How can a small protein grip a surface that mixes oily side chains with charged and polar ones? It has to cover the former while leaving the latter with partners or water. Here a 92-residue minibinder faces that problem on a DUF1330 domain-containing protein from Gammaproteobacteria. All structures and binding effects below come from computer prediction, not from experiment.

Target sequence: MKCYAIGEINFSDHHWVNDYLKNVTPLVENLGGIYLARTPSVELLEGEGGAPQTVVLIQFPSKEVAMKFYHSDEYESYKKARKDGSHGRFMLVDGHDVALDQI

Starting binder, the first lead: MRTIQVLSFSAATVADLENGGEPVIVILEYRDADGDRDYAATEQTAENLRVETDDFVIELQEDGSLLVYDKETEETYLLYRDERGRVVLERQ

Co-folded model of the target and the binder:
């Protein structure tokens, strides 16, 4: 079952971003992650607070792999830099429509 | 000529920045001279509208558009959001 990571990113500074992108992109890809979106072209159709500056959508082969990435030692310093230099939500979503489940 | 992708663009006018608005942050993805993937990240403030990286000069215009000069190819681009909010990078 695929797992999707959804990141809503609003940058508070820029100094961390180059190193993050250079090192985290291959880390995600080497684990089988696929960037389905990484874009500033975000249209807020409804809701409050405005669209995030950037949205990232990553498909992982499983939730286990997504969690392995998120908690890995290799990601830890980059995760801290992102958290210190931005704000927004970062969520994992199972690639499953529970409405299609049958009892 | 090389391909440049915009990963982030927080649009604001110079007037917005002078009135205490948040900095404009621009993040570009491109291929360097060796063909390797690289990134440029800049931050424009009311005190510093023109920012230089290793490969680009990026300058915020009064209307909130940005002039992006590629130092390697010597090409200039205009970066802006159109009337529908889409991000446009247009070679000049």
């Amino acid at each position: 079952m695929k797992c999707y990571a959804i990141g809503e990113i609003n940058f508070s500074d820029h100094h961390w971003v180059n190193d993050y992108l250079k090192n985290v992109t291959p880390l995600v890809e080497n684990l089988g992650g696929i960037y389905l979106a990484r874009t500033p072209s975000v249209e807020l159709l409804e809701g409050e607070g405005g669209a995030p500056q950037t949205v990232v959508l990553i498909q992982f082969p499983s939730k286990e792999v997504a969690m392995k990435f998120y908690h890995s030692d290799e990601y830890e310093s980059y995760k801290k830099a992102r958290k210190d230099g931005s704000h927004g939500r970062f969520m994992l979503v199972d690639g499953h429509d529970v409405a299609l489940d049958q009892i | 000529m090389r391909t440049i992708q915009v990963l982030s663009f927080s649009a604001a006018t110079v007037a917005d920045l002078e009135n205490g608005g948040e900095p404009v942050i621009v993040i570009l993805e491109y291929r360097d001279a060796d063909g390797d993937r690289d990134y440029a990240a800049t931050e424009q403030t009311a005190e510093n509208l023109r920012v230089e990286t290793d490969d680009f000069v990026i300058e915020l215009q009064e209307d909130g558009s940005l002039l992006v000069y590629d130092k390697e190819t010597e090409e200039t681009y205009l970066l802006y959001r159109d009337e529908r909010g889409r991000v446009v990078l247009e070679r000049q």

Changes always refer to the binder, and each round is compared with the current lead.

## Round 1

Q: What does S10H+I27Y+A41L do?

A: The design scores far below the start, with no reliable docking arrangement. Loop residue S10 lay against target Q53, strand residue I27 against target F11 and V17, and A41 against target H14 and V17. All three grow, so crowding is plausible.

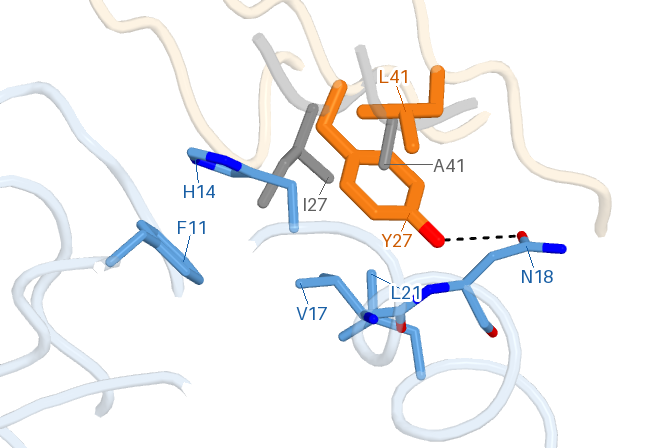
I27Y and A41L near target F11, H14 and V17, with old side chains gray, new ones orange and target residues blue. Here and below, any dashes link polar atoms that lie close in one sampled model; the text goes by what most predictions agree on, which may be fewer bonds.

## Round 2

Q: How does L7S+R37Y+A41E fare?

A: It is a much poorer predicted binder, and its placement is uncertain. In the first strand, L7 rested on target R38, which binder R37 also approached. Serine offers less nonpolar surface, and glutamate brings charge near oily target V17; either might contribute.

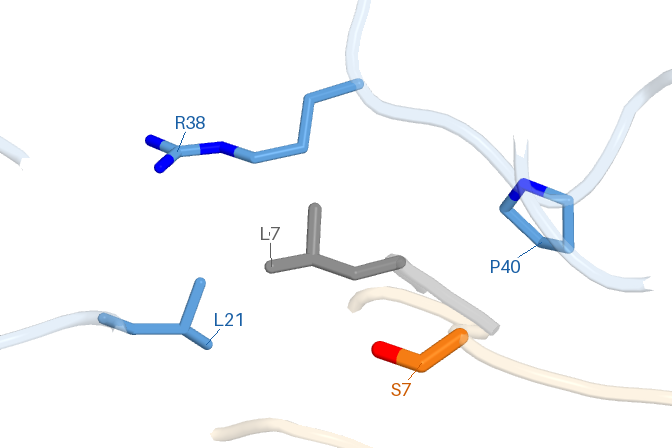
L7S beside target L21, R38 and P40.

## Round 3

Q: What follows from S8A+T42V+V88Y?

A: The modelled interaction gets stronger, making this the current lead. A8 stays against target F11 but gives up serine's hydrogen bond to target T54; a methyl group may suit that aromatic neighbor. V42 only grazes target H14, and Y88 has no lasting contact. Binder R86 gains a salt bridge to target E43, and binder V87 meets target S41.

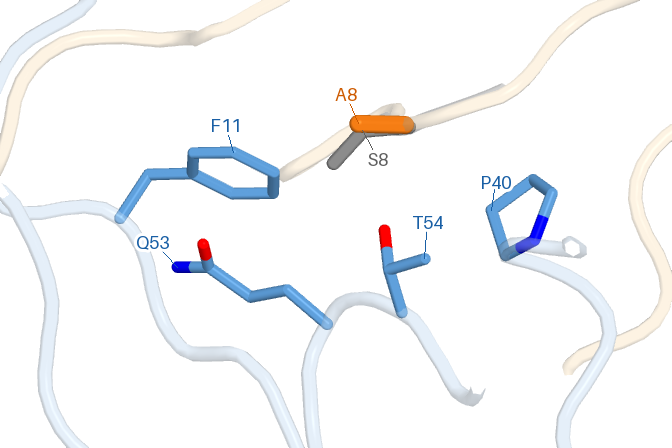
S8A among target F11, P40, Q53 and T54.

## Round 4

Q: What about L7T+Y39L+V42L?

A: It scores far below the lead and cannot be docked with confidence. L7 covered target L21 and R38, while Y39, in the third strand, covered target L21 and K22. Shrinking both may leave that patch poorly covered.

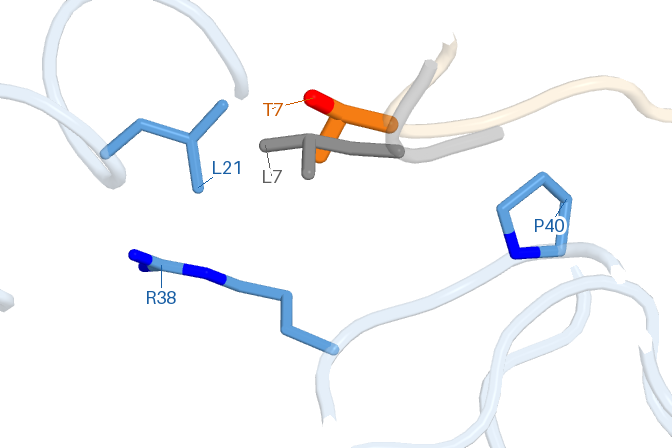
L7T near target L21, R38 and P40.

## Round 5

Q: How does A8G+Y39N+R86D compare?

A: It is inferior by the score. G8 merely brushes target F11. N39 still touches target L21 but loses target K22 and the backbone hydrogen bond to target N18. D86, now acidic, forfeits the salt bridge to target E43. Any of these losses could matter.

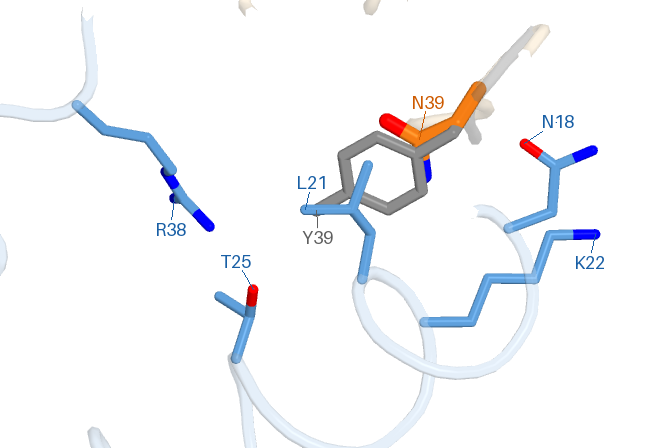
Y39N facing target N18, L21 and K22.

## Round 6

Q: What is the effect of E43N+R81N?

A: The modelled interaction gets weaker. Binder N43 preserves glutamate's hydrogen bond to target H14, but N81 loses arginine's bond to the backbone of target P40, probably for lack of reach. Binder R86 and V87 also lose some packing.

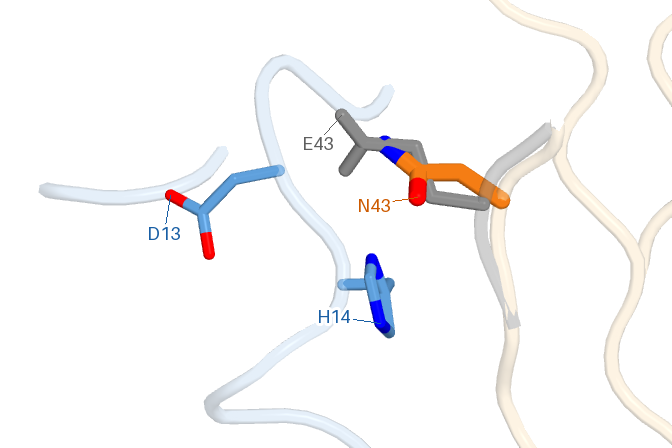
E43N beside target D13 and H14.

## Round 7

Q: And A8M+E43K?

A: This is a poorer predicted binder. M8 reaches target Q53 as well as F11, but binder V6, S10 and A41 each lose a contact, suggesting that the extra bulk shifts the fit. K43 touches target H14 without glutamate's hydrogen bond.

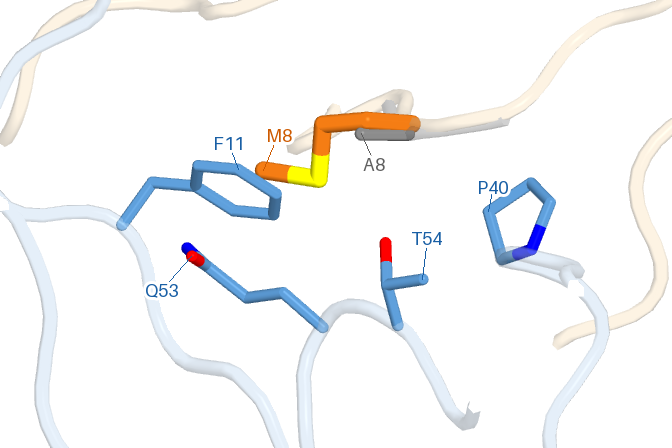
A8M near target F11 and Q53.

## Round 8

Q: Where does R37K+Y39D land?

A: It lands far below the lead by the score, with no trustworthy pose. In the lead, R37 forms a salt bridge with target E29. Aspartate at 39 puts a small charged group where a ring covered target L21, probably a poor match.

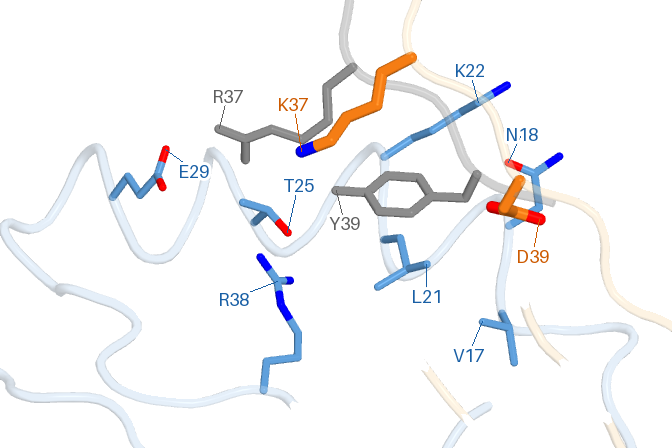
Y39D and R37K near target L21, K22, E29 and R38.

## Round 9

Q: What happens with R37K+Y39W?

A: The design scores below the lead. W39 keeps tyrosine's contacts and adds packing against target N18. K37, though still positive, loses target E29, and binder D38 loses its salt bridge to target K22. With lysine common to both rounds, tryptophan appears to suit position 39 better than aspartate.

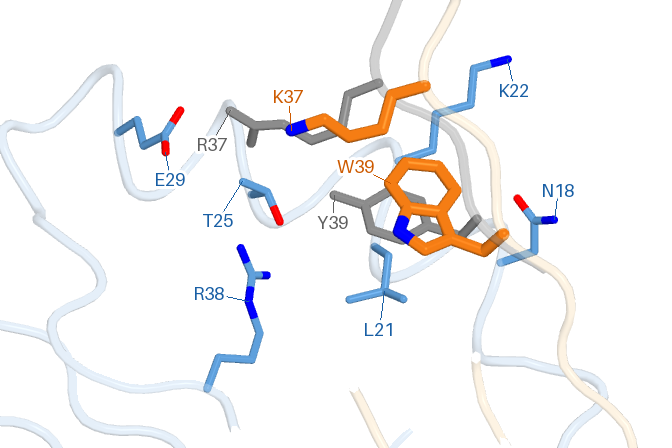
Y39W and R37K near target N18, L21, K22 and E29.

## Round 10

Q: How does L7V+R37Q perform?

A: The modelled interaction weakens. V7 retains its backbone hydrogen bond to target T54 and its contact with target R38, but no longer reaches target L21. Neutral Q37 removes the like-charge pairing with target R38, along with the salt bridge to target E29.

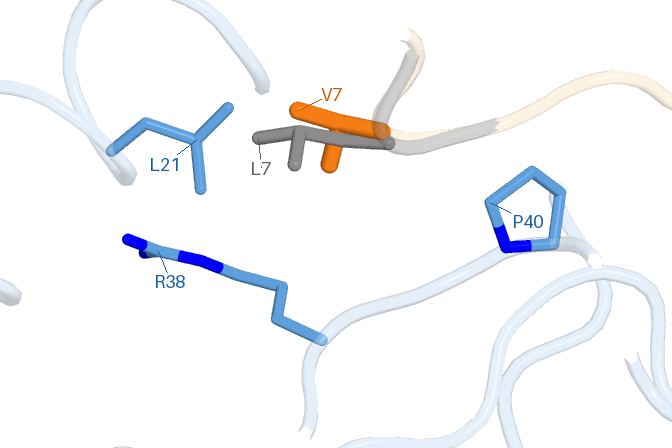
L7V beside target L21 and R38.

## Round 11

Q: What comes of S10T+I27V?

A: It is a better predicted binder and becomes the current lead. T10 stays against target Q53. V27 keeps target V17 but releases F11, while binder I25 gains target H14; trimming one side chain may let the strand settle differently. The gain comes even though binder R86 loses its salt bridge.

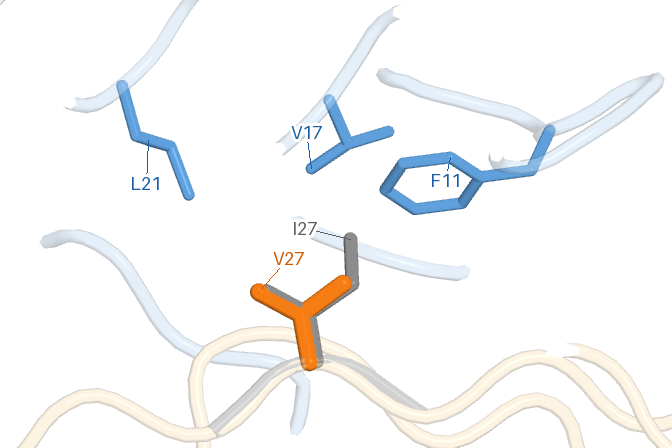
I27V near target F11, V17 and L21.

## Round 12

Q: What does A11G+D16E bring?

A: It is superior by the score, and both changes are carried forward. Neither loop position 11 nor helix position 16 touches the target consistently, before or after, so contacts do not explain the result.

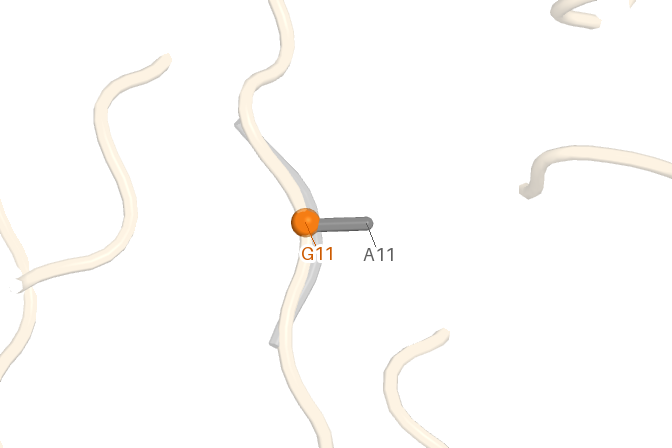
A11G, with no target residue close enough to draw.

## Round 13

Q: How does F9L+T10H do?

A: The modelled interaction gets much weaker. H10 adds a hydrogen bond to target Q53, L9 remains marginal to the interface like the phenylalanine before it, and binder I25 loses target H14. An extra hydrogen bond guarantees nothing; losing F9's ring might disturb the binder's own packing.

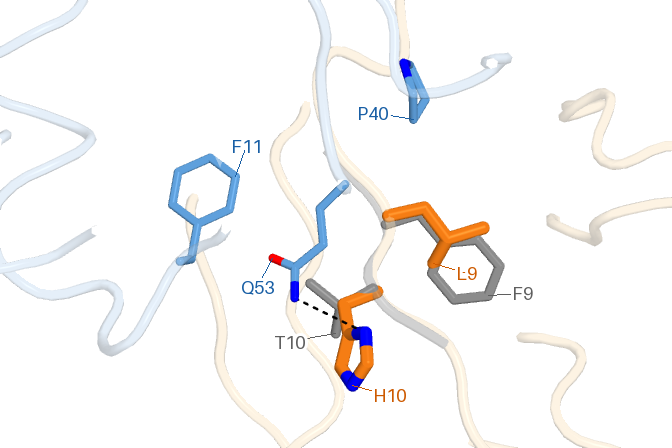
T10H and F9L near target F11, P40 and Q53.

## Round 14

Q: What results from R37Y+A41E?

A: It scores far below the lead. Y37 loses the salt bridge to target E29. E41 hydrogen-bonds to the backbone of target N18 but gives up alanine's contact with target V17, an exchange that may bury charge unfavorably.

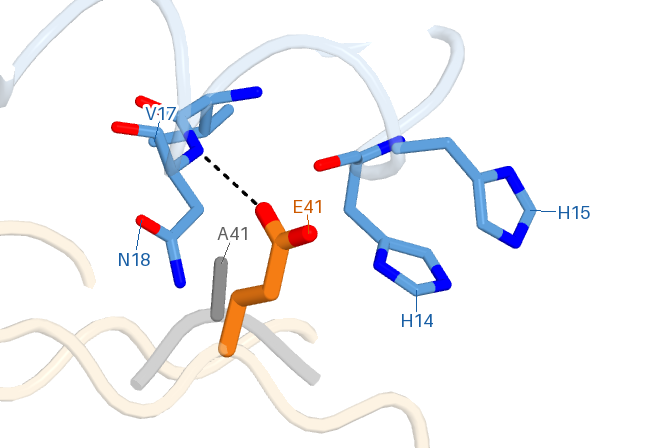
A41E near target H14, V17 and N18.

## Round 15

Q: What about I25V+E43Q+R84L?

A: This is a much poorer predicted binder. Shorter V25, in the second strand, keeps target F11 but loses D13 and H14. Loop residue L84 hardly reaches target E43, an acid that arginine lay against. Binder Q43 adds a hydrogen bond to the backbone of target H14, apparently too little compensation.

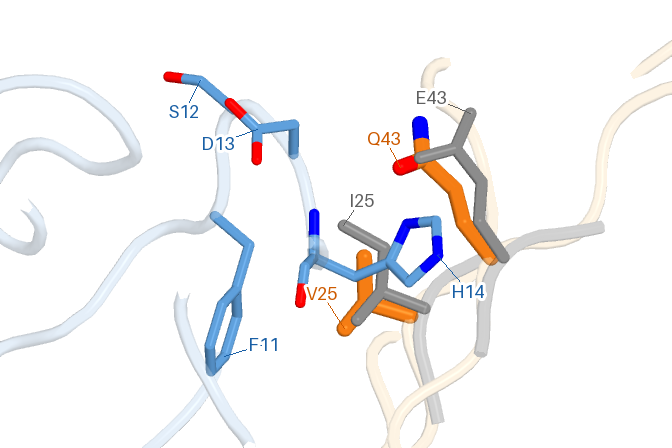
I25V and E43Q near target F11, D13 and H14.

## Round 16

Q: How does R37A+V87F compare?

A: It is far inferior by the score. A37 cannot bridge to target E29. In the last strand, F87 still touches target P40 and S41 but loses valine's backbone hydrogen bond to the latter, perhaps because the ring pushes the chains apart.

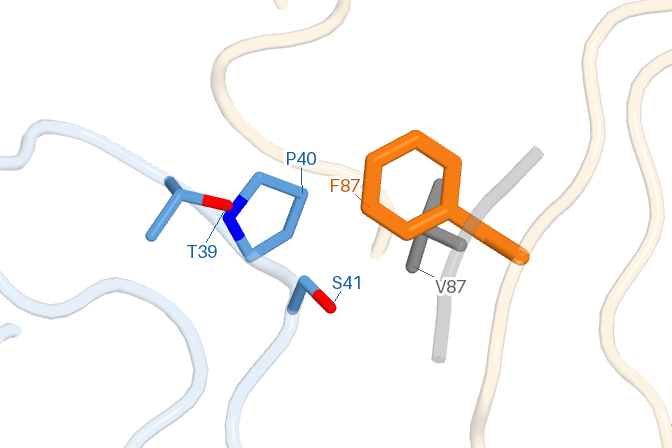
V87F beside target P40 and S41.

## Round 17

Q: What follows from R37N+A41G+R81Y?

A: The modelled interaction weakens greatly. N37 loses target E29, G41 trades packing on target V17 for a backbone hydrogen bond to target N18, and Y81 loses the hydrogen bond to target P40. The salt bridge from binder E29 to target R38 also disappears, so no single cause stands out.

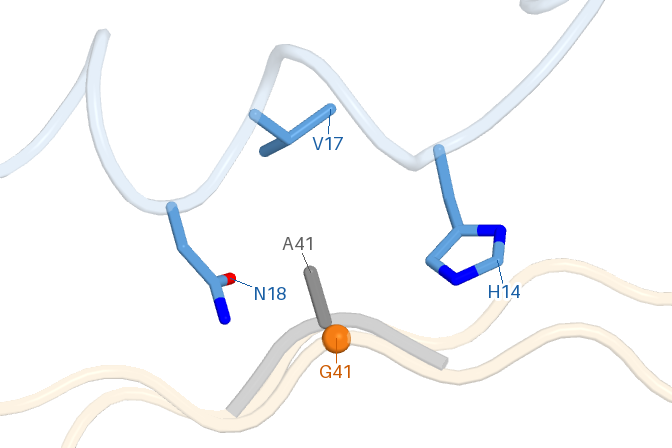
A41G near target H14, V17 and N18.

## Round 18

Q: What does A8M+V87T do?

A: The design scores far below the lead. M8 touches target F11 while binder I25 loses it, again suggesting crowding. T87, more polar than valine, keeps the backbone hydrogen bond to target S41 but no longer packs against that residue.

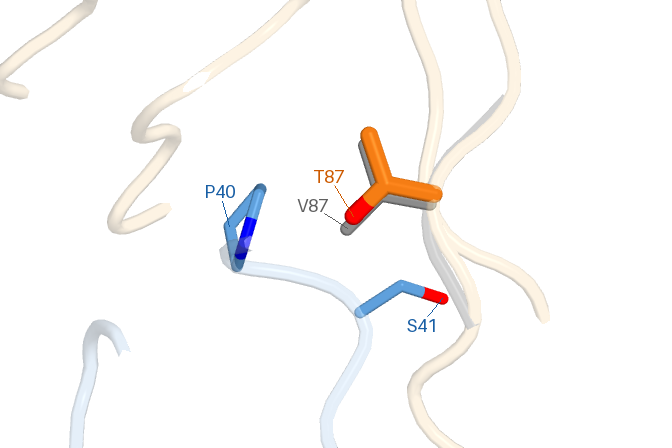
V87T beside target P40 and S41.

## Round 19

Q: Where does L7I+Y39W land?

A: It scores about level with the lead, which stays in place. I7 loses target L21 but retains R38 and T54, and W39 reproduces tyrosine's contacts. Both keep their chemical character, which may explain the tolerance.

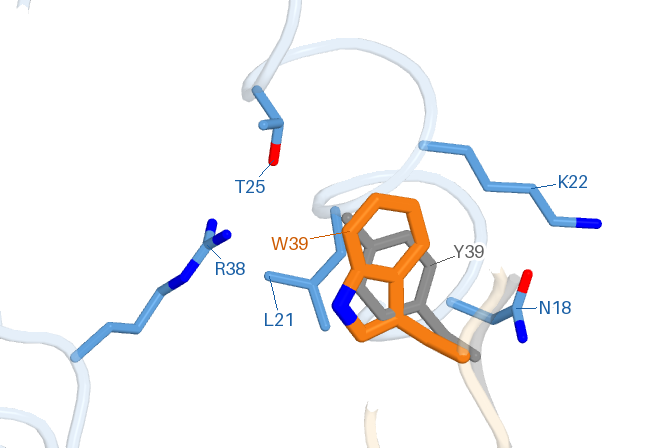
Y39W facing target N18, L21 and K22.

## What the target asks for

The best design, from round 12, carries S8A+S10T+A11G+D16E+I27V+T42V+V88Y. It is a far better predicted binder than the start, with a confidently modelled interface.

Final binder: MRTIQVLAFTGATVAELENGGEPVIVVLEYRDADGDRDYAAVEQTAENLRVETDDFVIELQEDGSLLVYDKETEETYLLYRDERGRVYLERQ

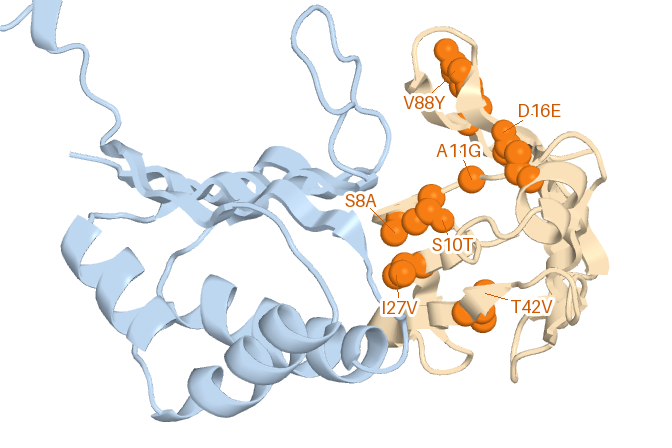
The final complex, with the target pale blue, the binder pale orange and changed side chains as orange spheres.

Because changes always came in groups, preferences at single positions are inferences. The predictions favor a closely fitted nonpolar center: binder A8 and I25 on target F11, and binder V27 and A41 on target V17. Target L21 is best covered by leucine at binder position 7 and an aromatic ring at 39, with isoleucine plus tryptophan tolerated. Binder V6 and V87 cover target P40, T10 meets target Q53, and backbone hydrogen bonds join binder positions 7, 39 and 87 to target T54, N18 and S41.

Around that center, they favor long or charged partners: binder R37 for target E29, binder E29 for target R38, binder D38 for target K22, binder E43 for target H14, binder R81 for the backbone of target P40, and binder R84 and R86 beside target E43.

The predictions argue against replacing binder R37, glycine or large side chains at 8 and 41, histidine at 10, small or polar residues at 7 and 39, and trading nonpolar packing for an extra hydrogen bond.